Single and paired changes in a minibinder against virginiamycin B lyase

The target was virginiamycin B lyase from Cystobacterineae, possibly a single domain of it: MEEIALEPGASPVGITVGPDGHVWFTQPGTNRIGRATRQGVVSGFDLPTPFASPQGITAGLDGNVWFTELGAGRIGRITPAGVVTEFPLPQAGSAPSGITAGLDGNVWFTEQVGNRIGRITPAGVITEFEVPTPESQPRAISLGVDGNVWFTEQAGNKVGRITAAGVITEFPLPTPSSFPSAIAPGVDGAMWFTEQLGNKVGRITVDGVVTEYALPNPSSAPVAVSPGADGHIWFVEQGGNRVGRITASGVITEFDVPTVRSRPASITFGPAGFFCLDGNVWFTERTGNKLGKLRLVTTP

The starting design was a minibinder of 78 residues: MKIKYKEWIEDGKKVFYAENENGRSVELKIDKDGQIDMKIENKIGSDIELYRFKKEDIEEKGEKILKMIKDAFEELKE

Predicted structure:
Amino acid sequence: MEEIALEPGASPVGITVGPDGHVWFTQPGTNRIGRATRQGVVSGFDLPTPFASPQGITAGLDGNVWFTELGAGRIGRITPAGVVTEFPLPQAGSAPSGITAGLDGNVWFTEQVGNRIGRITPAGVITEFEVPTPESQPRAISLGVDGNVWFTEQAGNKVGRITAAGVITEFPLPTPSSFPSAIAPGVDGAMWFTEQLGNKVGRITVDGVVTEYALPNPSSAPVAVSPGADGHIWFVEQGGNRVGRITASGVITEFDVPTVRSRPASITFGPAGFFCLDGNVWFTERTGNKLGKLRLVTTP
Amino acid sequence: MKIKYKEWIEDGKKVFYAENENGRSVELKIDKDGQIDMKIENKIGSDIELYRFKKEDIEEKGEKILKMIKDAFEELKE
């Protein structure tokens, strides 16, 4: 496992592979968007709005990188060349958090305080959809294996799904007060999610069948999840200070983060395929103020 | 580390607030139903974390939630 130190005070949170094959991440502590090459060369881009508190970040199908500004109530877009455009949400205090690309060519995001799922076109046209469960605190959002968009309801204790037409279906979780905080598609055809307070990794089929896998160590606080090129699901443990891996059959392996109390916050997998990235697992160390990188030593 | 504490009533909610000299702060807003909203600013105006604990969550996982809250306040001393 490698670690890459960031500028003082960056406090990295969200992370994604960008359309340029580099790793892009949010740095709320310095109010910037960061970018790292696979060789670990880091650069940063200042945000125009001060105190934006950027959080979630994703590659868009338009060839740009999109991110949420939780503190500013905006959606941001940055080109690979570093040109930032910001789009205000219709209502103040919505606290946009998670963000993902949809197959419709749009970008979808959660409004954690506003209790909405938003959609923004590449041209900046915003449409909002109310989550049926009131004050559900939608948090993480991801493109799903079925082509729909899936999200977590942290306070609602549910996983939700929204179609491109805006039709929301909600699935209650069997563990009460589990605090679902992250969700991602798996190659096994299901969605995988974390239960921060439930101390579990969950799996939900597109038909709503939930399976839960308890983490081996108590109080691990899993907070982010990503599919890996190895066919497994990777996650980070904020409380346990670990990177985890779970197989489709539920076998869990854990790897300590070398920096103690680093509070890992988000995880992504570098795209395998075109000759630019080797498919490593990348994660942010919020308090450790670093990027972490885990090399996969085997491929199926 | 010097920590400034405040409390007040805002829109019918009881608010507890603490900040340290480095600009790190924790705010709890507790409504009349016992719901707790926690906001952590790890640096003034930046790196914001938002948590909501409903009464049912506190009844179900109170020890874990109390530990989260306690840890947030303890980190102000660092």

All structures and binding effects described here were predicted by computation, and none was measured.

The site lay mostly on the target's loops. In the starting model, binder D47, in a loop, and I48, E49 and L50, in strand 5, ran past target S11, P28, S53, Q55, L70 and Q112. Binder D47 and E49 formed salt bridges with target R286, and E49 also paired with target R263. Further along the strand, binder R52 met target E135, Q137 and A155, and binder F53 rested on target F179. The binder's helix lay against target P176, S177 and L197. Each round altered the best design so far, called the parent, and was compared with it.

Round 1. The change I65R, in the binder's helix, made predicted binding far weaker. The isoleucine had packed against target L197, whereas with arginine the model could not place the binder with confidence. A long, charged side chain was probably a poor partner for the leucine, which offers only a nonpolar surface. The starting design remained the parent.

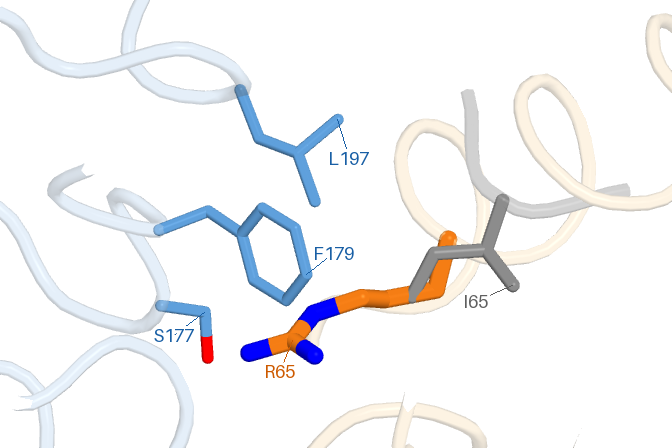
I65R near target S177, F179 and L197, with the old side chain in gray, the new one in orange and the target's residues in blue. The close-ups each come from a single predicted structure, whose polar contacts are dashed; the text goes by what most predictions agree on, which may be fewer bonds.

Round 2. With I44K, in the binder loop before strand 5, the modelled interface improved. Both isoleucine and lysine only grazed target F51, so direct contact did not explain the gain. Nearby, however, binder K43 came to rest on target G29, and binder D47 gained a backbone hydrogen bond to target S53. Lysine, which tolerates solvent better than isoleucine, may have let the loop settle more favorably. I44K was carried forward.

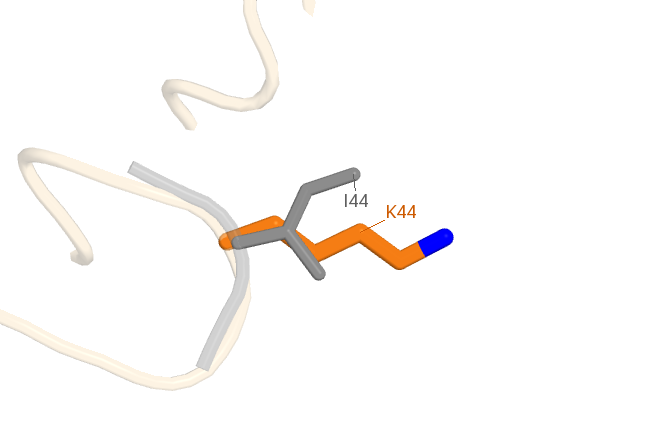
I44K, with no target residue close enough to be drawn.

Round 3. I48K, in strand 5, left the binder less likely to bind, by the model. The isoleucine had packed on target S53 and L70 while its backbone hydrogen-bonded to target S53 and Q55. Lysine kept those bonds and the L70 contact and added a backbone bond to target R286, but it no longer packed on S53. Elsewhere, binder K64 gained packing on target L197, while binder R52 and K54 lost theirs on target A155. The branched, nonpolar isoleucine seemed to fit this spot better than a flexible, charged chain. The change was dropped.

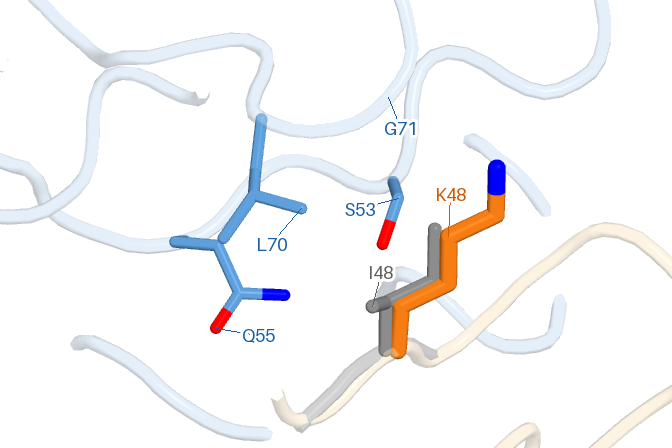
I48K beside target S53, Q55, L70 and G71.

Round 4. Predicted binding was stronger after R52Y, also in strand 5. The arginine had formed a salt bridge with target E135 and packed on target E135, Q137 and A155. Tyrosine preserved all of that packing and replaced the salt bridge with a hydrogen bond to E135. A positive charge thus appeared unnecessary here, and a rigid ring may have covered the same surface with less loss of mobility. R52Y joined I44K in the parent.

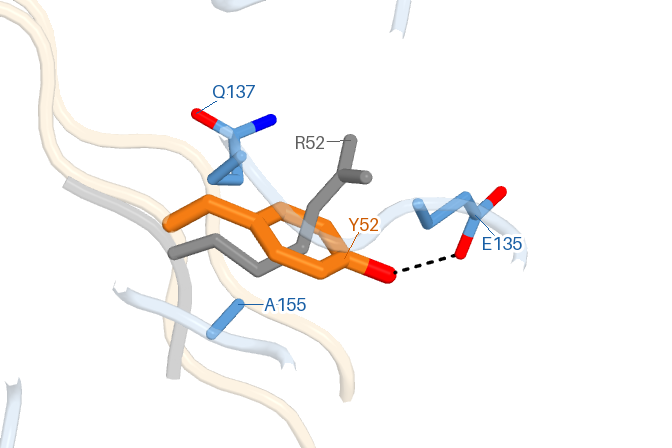
R52Y with target E135, Q137 and A155.

Round 5. M68E, in the helix, caused the modelled interface to deteriorate sharply. The methionine had made only marginal contact with target Q196 and L197, and the glutamate variant had no reliable bound position. Such light contact hardly accounted for so large a loss. The new charge may have been unwelcome beside the target's leucine, or may have disturbed the packing of the binder's own helix. The parent kept M68.

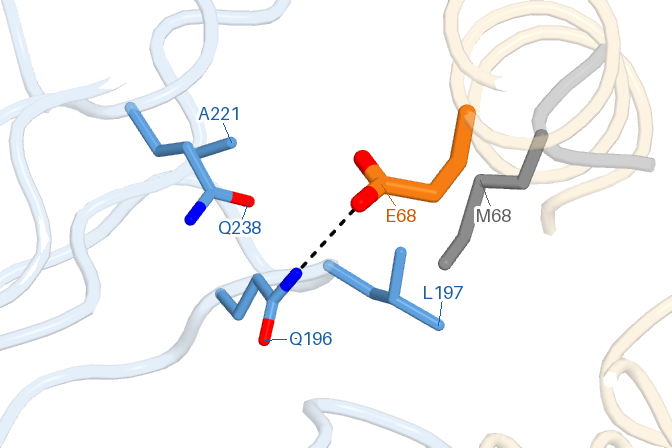
M68E near target Q196, L197, A221 and Q238.

Round 6. I3V, in strand 1, left predicted binding essentially unchanged. Neither residue touched the target consistently. Valine is branched and well suited to a strand, like isoleucine, and the loss of a methylene group away from the interface appeared to matter little. The change was not retained.

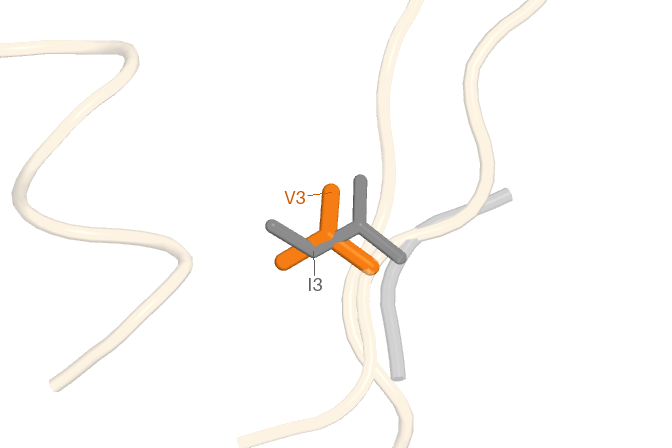
I3V, with no target residue near enough to be shown.

Round 7. After G45S, in the loop before strand 5, the binder was much less likely to bind, by the model. The glycine had just brushed target F51. Serine packed on target G29 instead, and binder S46 gained packing on target F51 and a backbone hydrogen bond to target S53. In exchange, binder D47 lost its packing on target P28, and binder I48 lost its backbone bonds to target S53 and Q55. Binder R24 also came close to the like-charged target R263. Glycine allows backbone angles that other residues resist, and it may have been needed to position the start of the strand. G45 stayed.

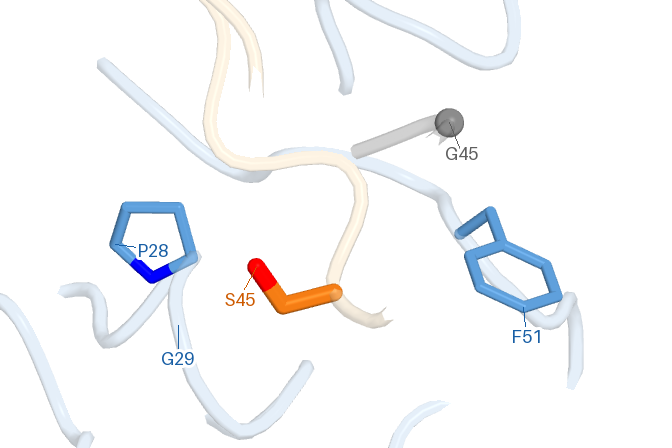
G45S near target P28, G29 and F51, with the old binder laid onto the new pose.

Round 8. The helix change E60G weakened predicted binding greatly. The glutamate had lain against target P176 and S177, and with glycine no confident complex was obtained. Glycine has no side chain to supply that packing and also tends to destabilize helices, so either effect could have been responsible. The parent was unchanged.

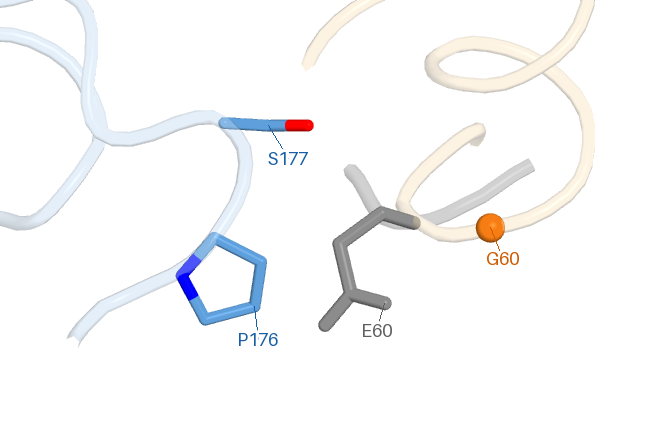
E60G next to target P176 and S177.

Round 9. I48K was tried again in strand 5, now in the parent carrying Y52, and the modelled interface deteriorated severely. Here the isoleucine had packed on target S53 and L70, with backbone hydrogen bonds to target S53, Q55 and R286. Lysine packed on target L70 and G71, but gave up the packing on S53 and the bond to Q55. The S53 packing was lost in both parents, which supported the inference that isoleucine's shape helped to seat the strand. I48 was kept.

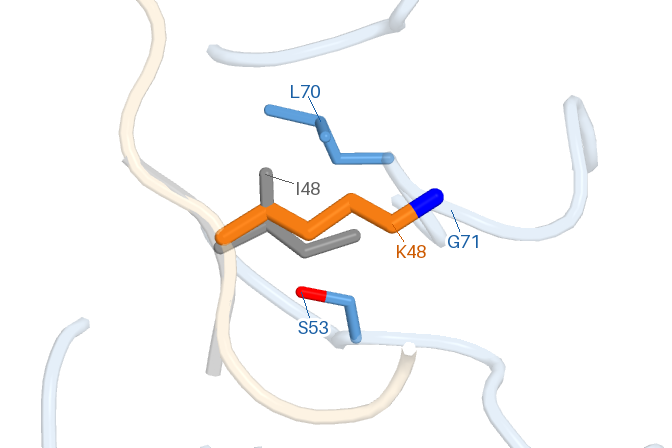
I48K beside target S53, L70 and G71.

Round 10. I9E in strand 1 and F73L in the helix were made together, and the resulting design was more likely to bind, by the model. Neither position had lasting contact with the target before or after, so the contacts offered no explanation. An effect on the binder's own fold or surface was possible, but the contributions of the two changes could not be separated. Both passed into the parent.

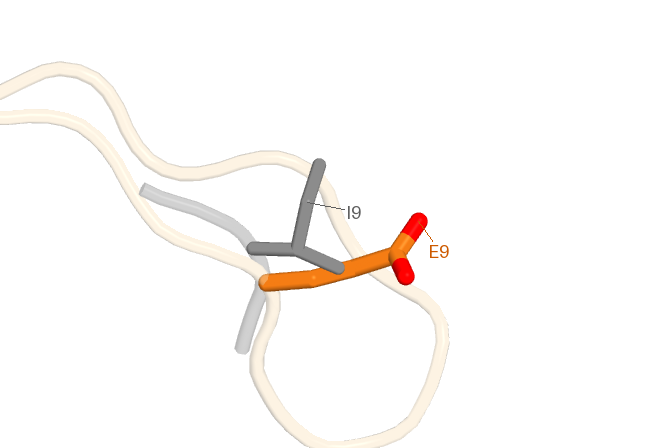
I9E, with no target residue within drawing distance.

Round 11. Y51F, in strand 5, made no appreciable difference to the modelled interface. Phenylalanine packed on target F179, as tyrosine had. The ring therefore seemed to provide the contact, with little help from the hydroxyl group. The parent retained Y51.

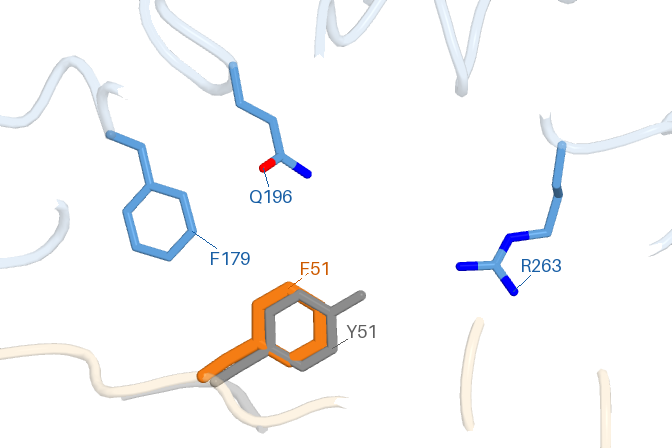
Y51F near target F179, Q196 and R263.

Round 12. Predicted binding was weaker with I65V in the helix. Isoleucine had packed against target L197, but the shorter valine scarcely reached it. Taken with the larger loss from arginine in round 1, this suggested that the position needed a side chain both nonpolar and long enough to meet the leucine. The change was discarded.

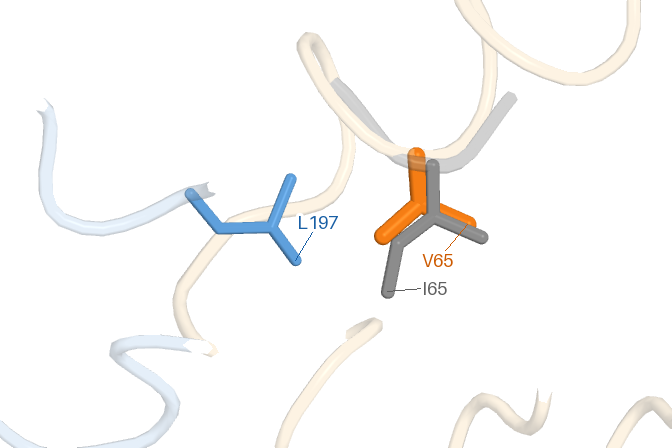
I65V opposite target L197.

Round 13. The pair K43N, in the loop, and L50V, in strand 5, made the binder far less likely to bind, by the model. Asparagine maintained the lysine's hydrogen bond to the backbone of target G29. The leucine had packed on target L70 and made a backbone hydrogen bond to target Q112, whereas valine had only faint contact with either. Binder D47 also lost its backbone bond to target S53, although binder S46 gained a hydrogen bond to the target G29 backbone and binder K54 gained packing on target A155. The lost contacts made L50V a plausible cause, but neither change was tested alone. Neither was carried forward.

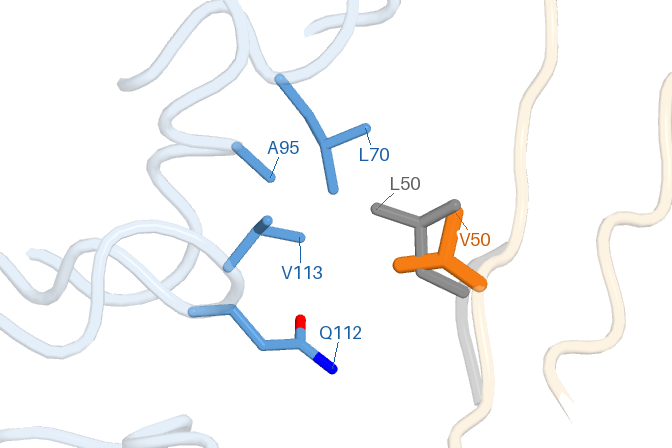
L50V among target L70, A95, Q112 and V113.

Round 14. With F53Y, in strand 5, the modelled interface deteriorated substantially. Tyrosine packed on target F179 as phenylalanine had, and binder K61 gained packing on target S177, so the contacts did not reveal the cause. The added hydroxyl may have been crowded or left without a polar partner. Unlike binder position 51, this position appeared to distinguish sharply between the two rings. F53 was retained.

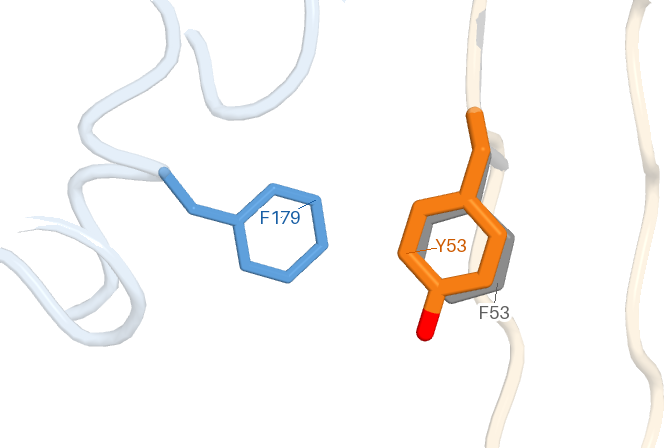
F53Y against target F179.

The best design overall came from round 10 and carried I9E, I44K, R52Y and F73L. Its predicted binding was far stronger than that of the starting design, and its interface was modelled with confidence.

Its sequence was: MKIKYKEWEEDGKKVFYAENENGRSVELKIDKDGQIDMKIENKKGSDIELYYFKKEDIEEKGEKILKMIKDALEELKE

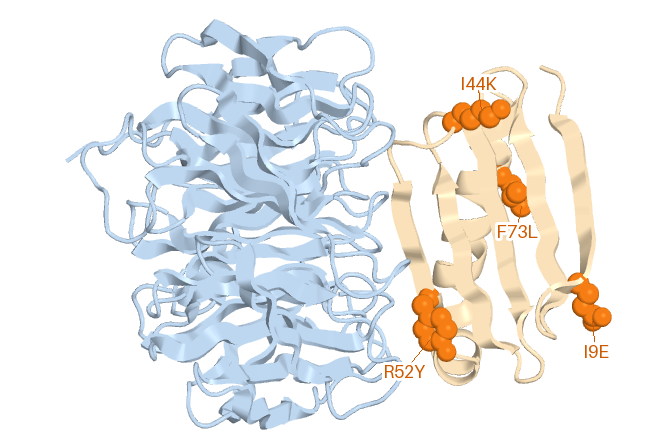
The whole final complex, with the target in pale blue, the binder in pale orange and the side chains that differ from the start as orange spheres.

For this target, the predictions favored an interface carried by binder strand 5, the loop before it and one face of the helix. In the loop, they preferred lysine to isoleucine at 44 and glycine to serine at 45. Acidic D47 and E49 complemented target R286, and E49 also target R263, though neither binder residue was varied. Along the strand, the model favored nonpolar I48 against target S53 and L70, with its backbone hydrogen bonds intact, and tyrosine at 52 against target E135, Q137 and A155. Binder L50 also appeared worth keeping beside target L70 and Q112, on the evidence of a paired change only. Facing target F179, either tyrosine or phenylalanine served at binder 51, while 53 called for phenylalanine. In the helix, the predictions favored E60 on target P176 and S177, and I65 with M68 near target L197. They argued against the charges tried at binder 48, 65 and 68, a shorter side chain at 65, glycine at 60 and an added hydroxyl at 53.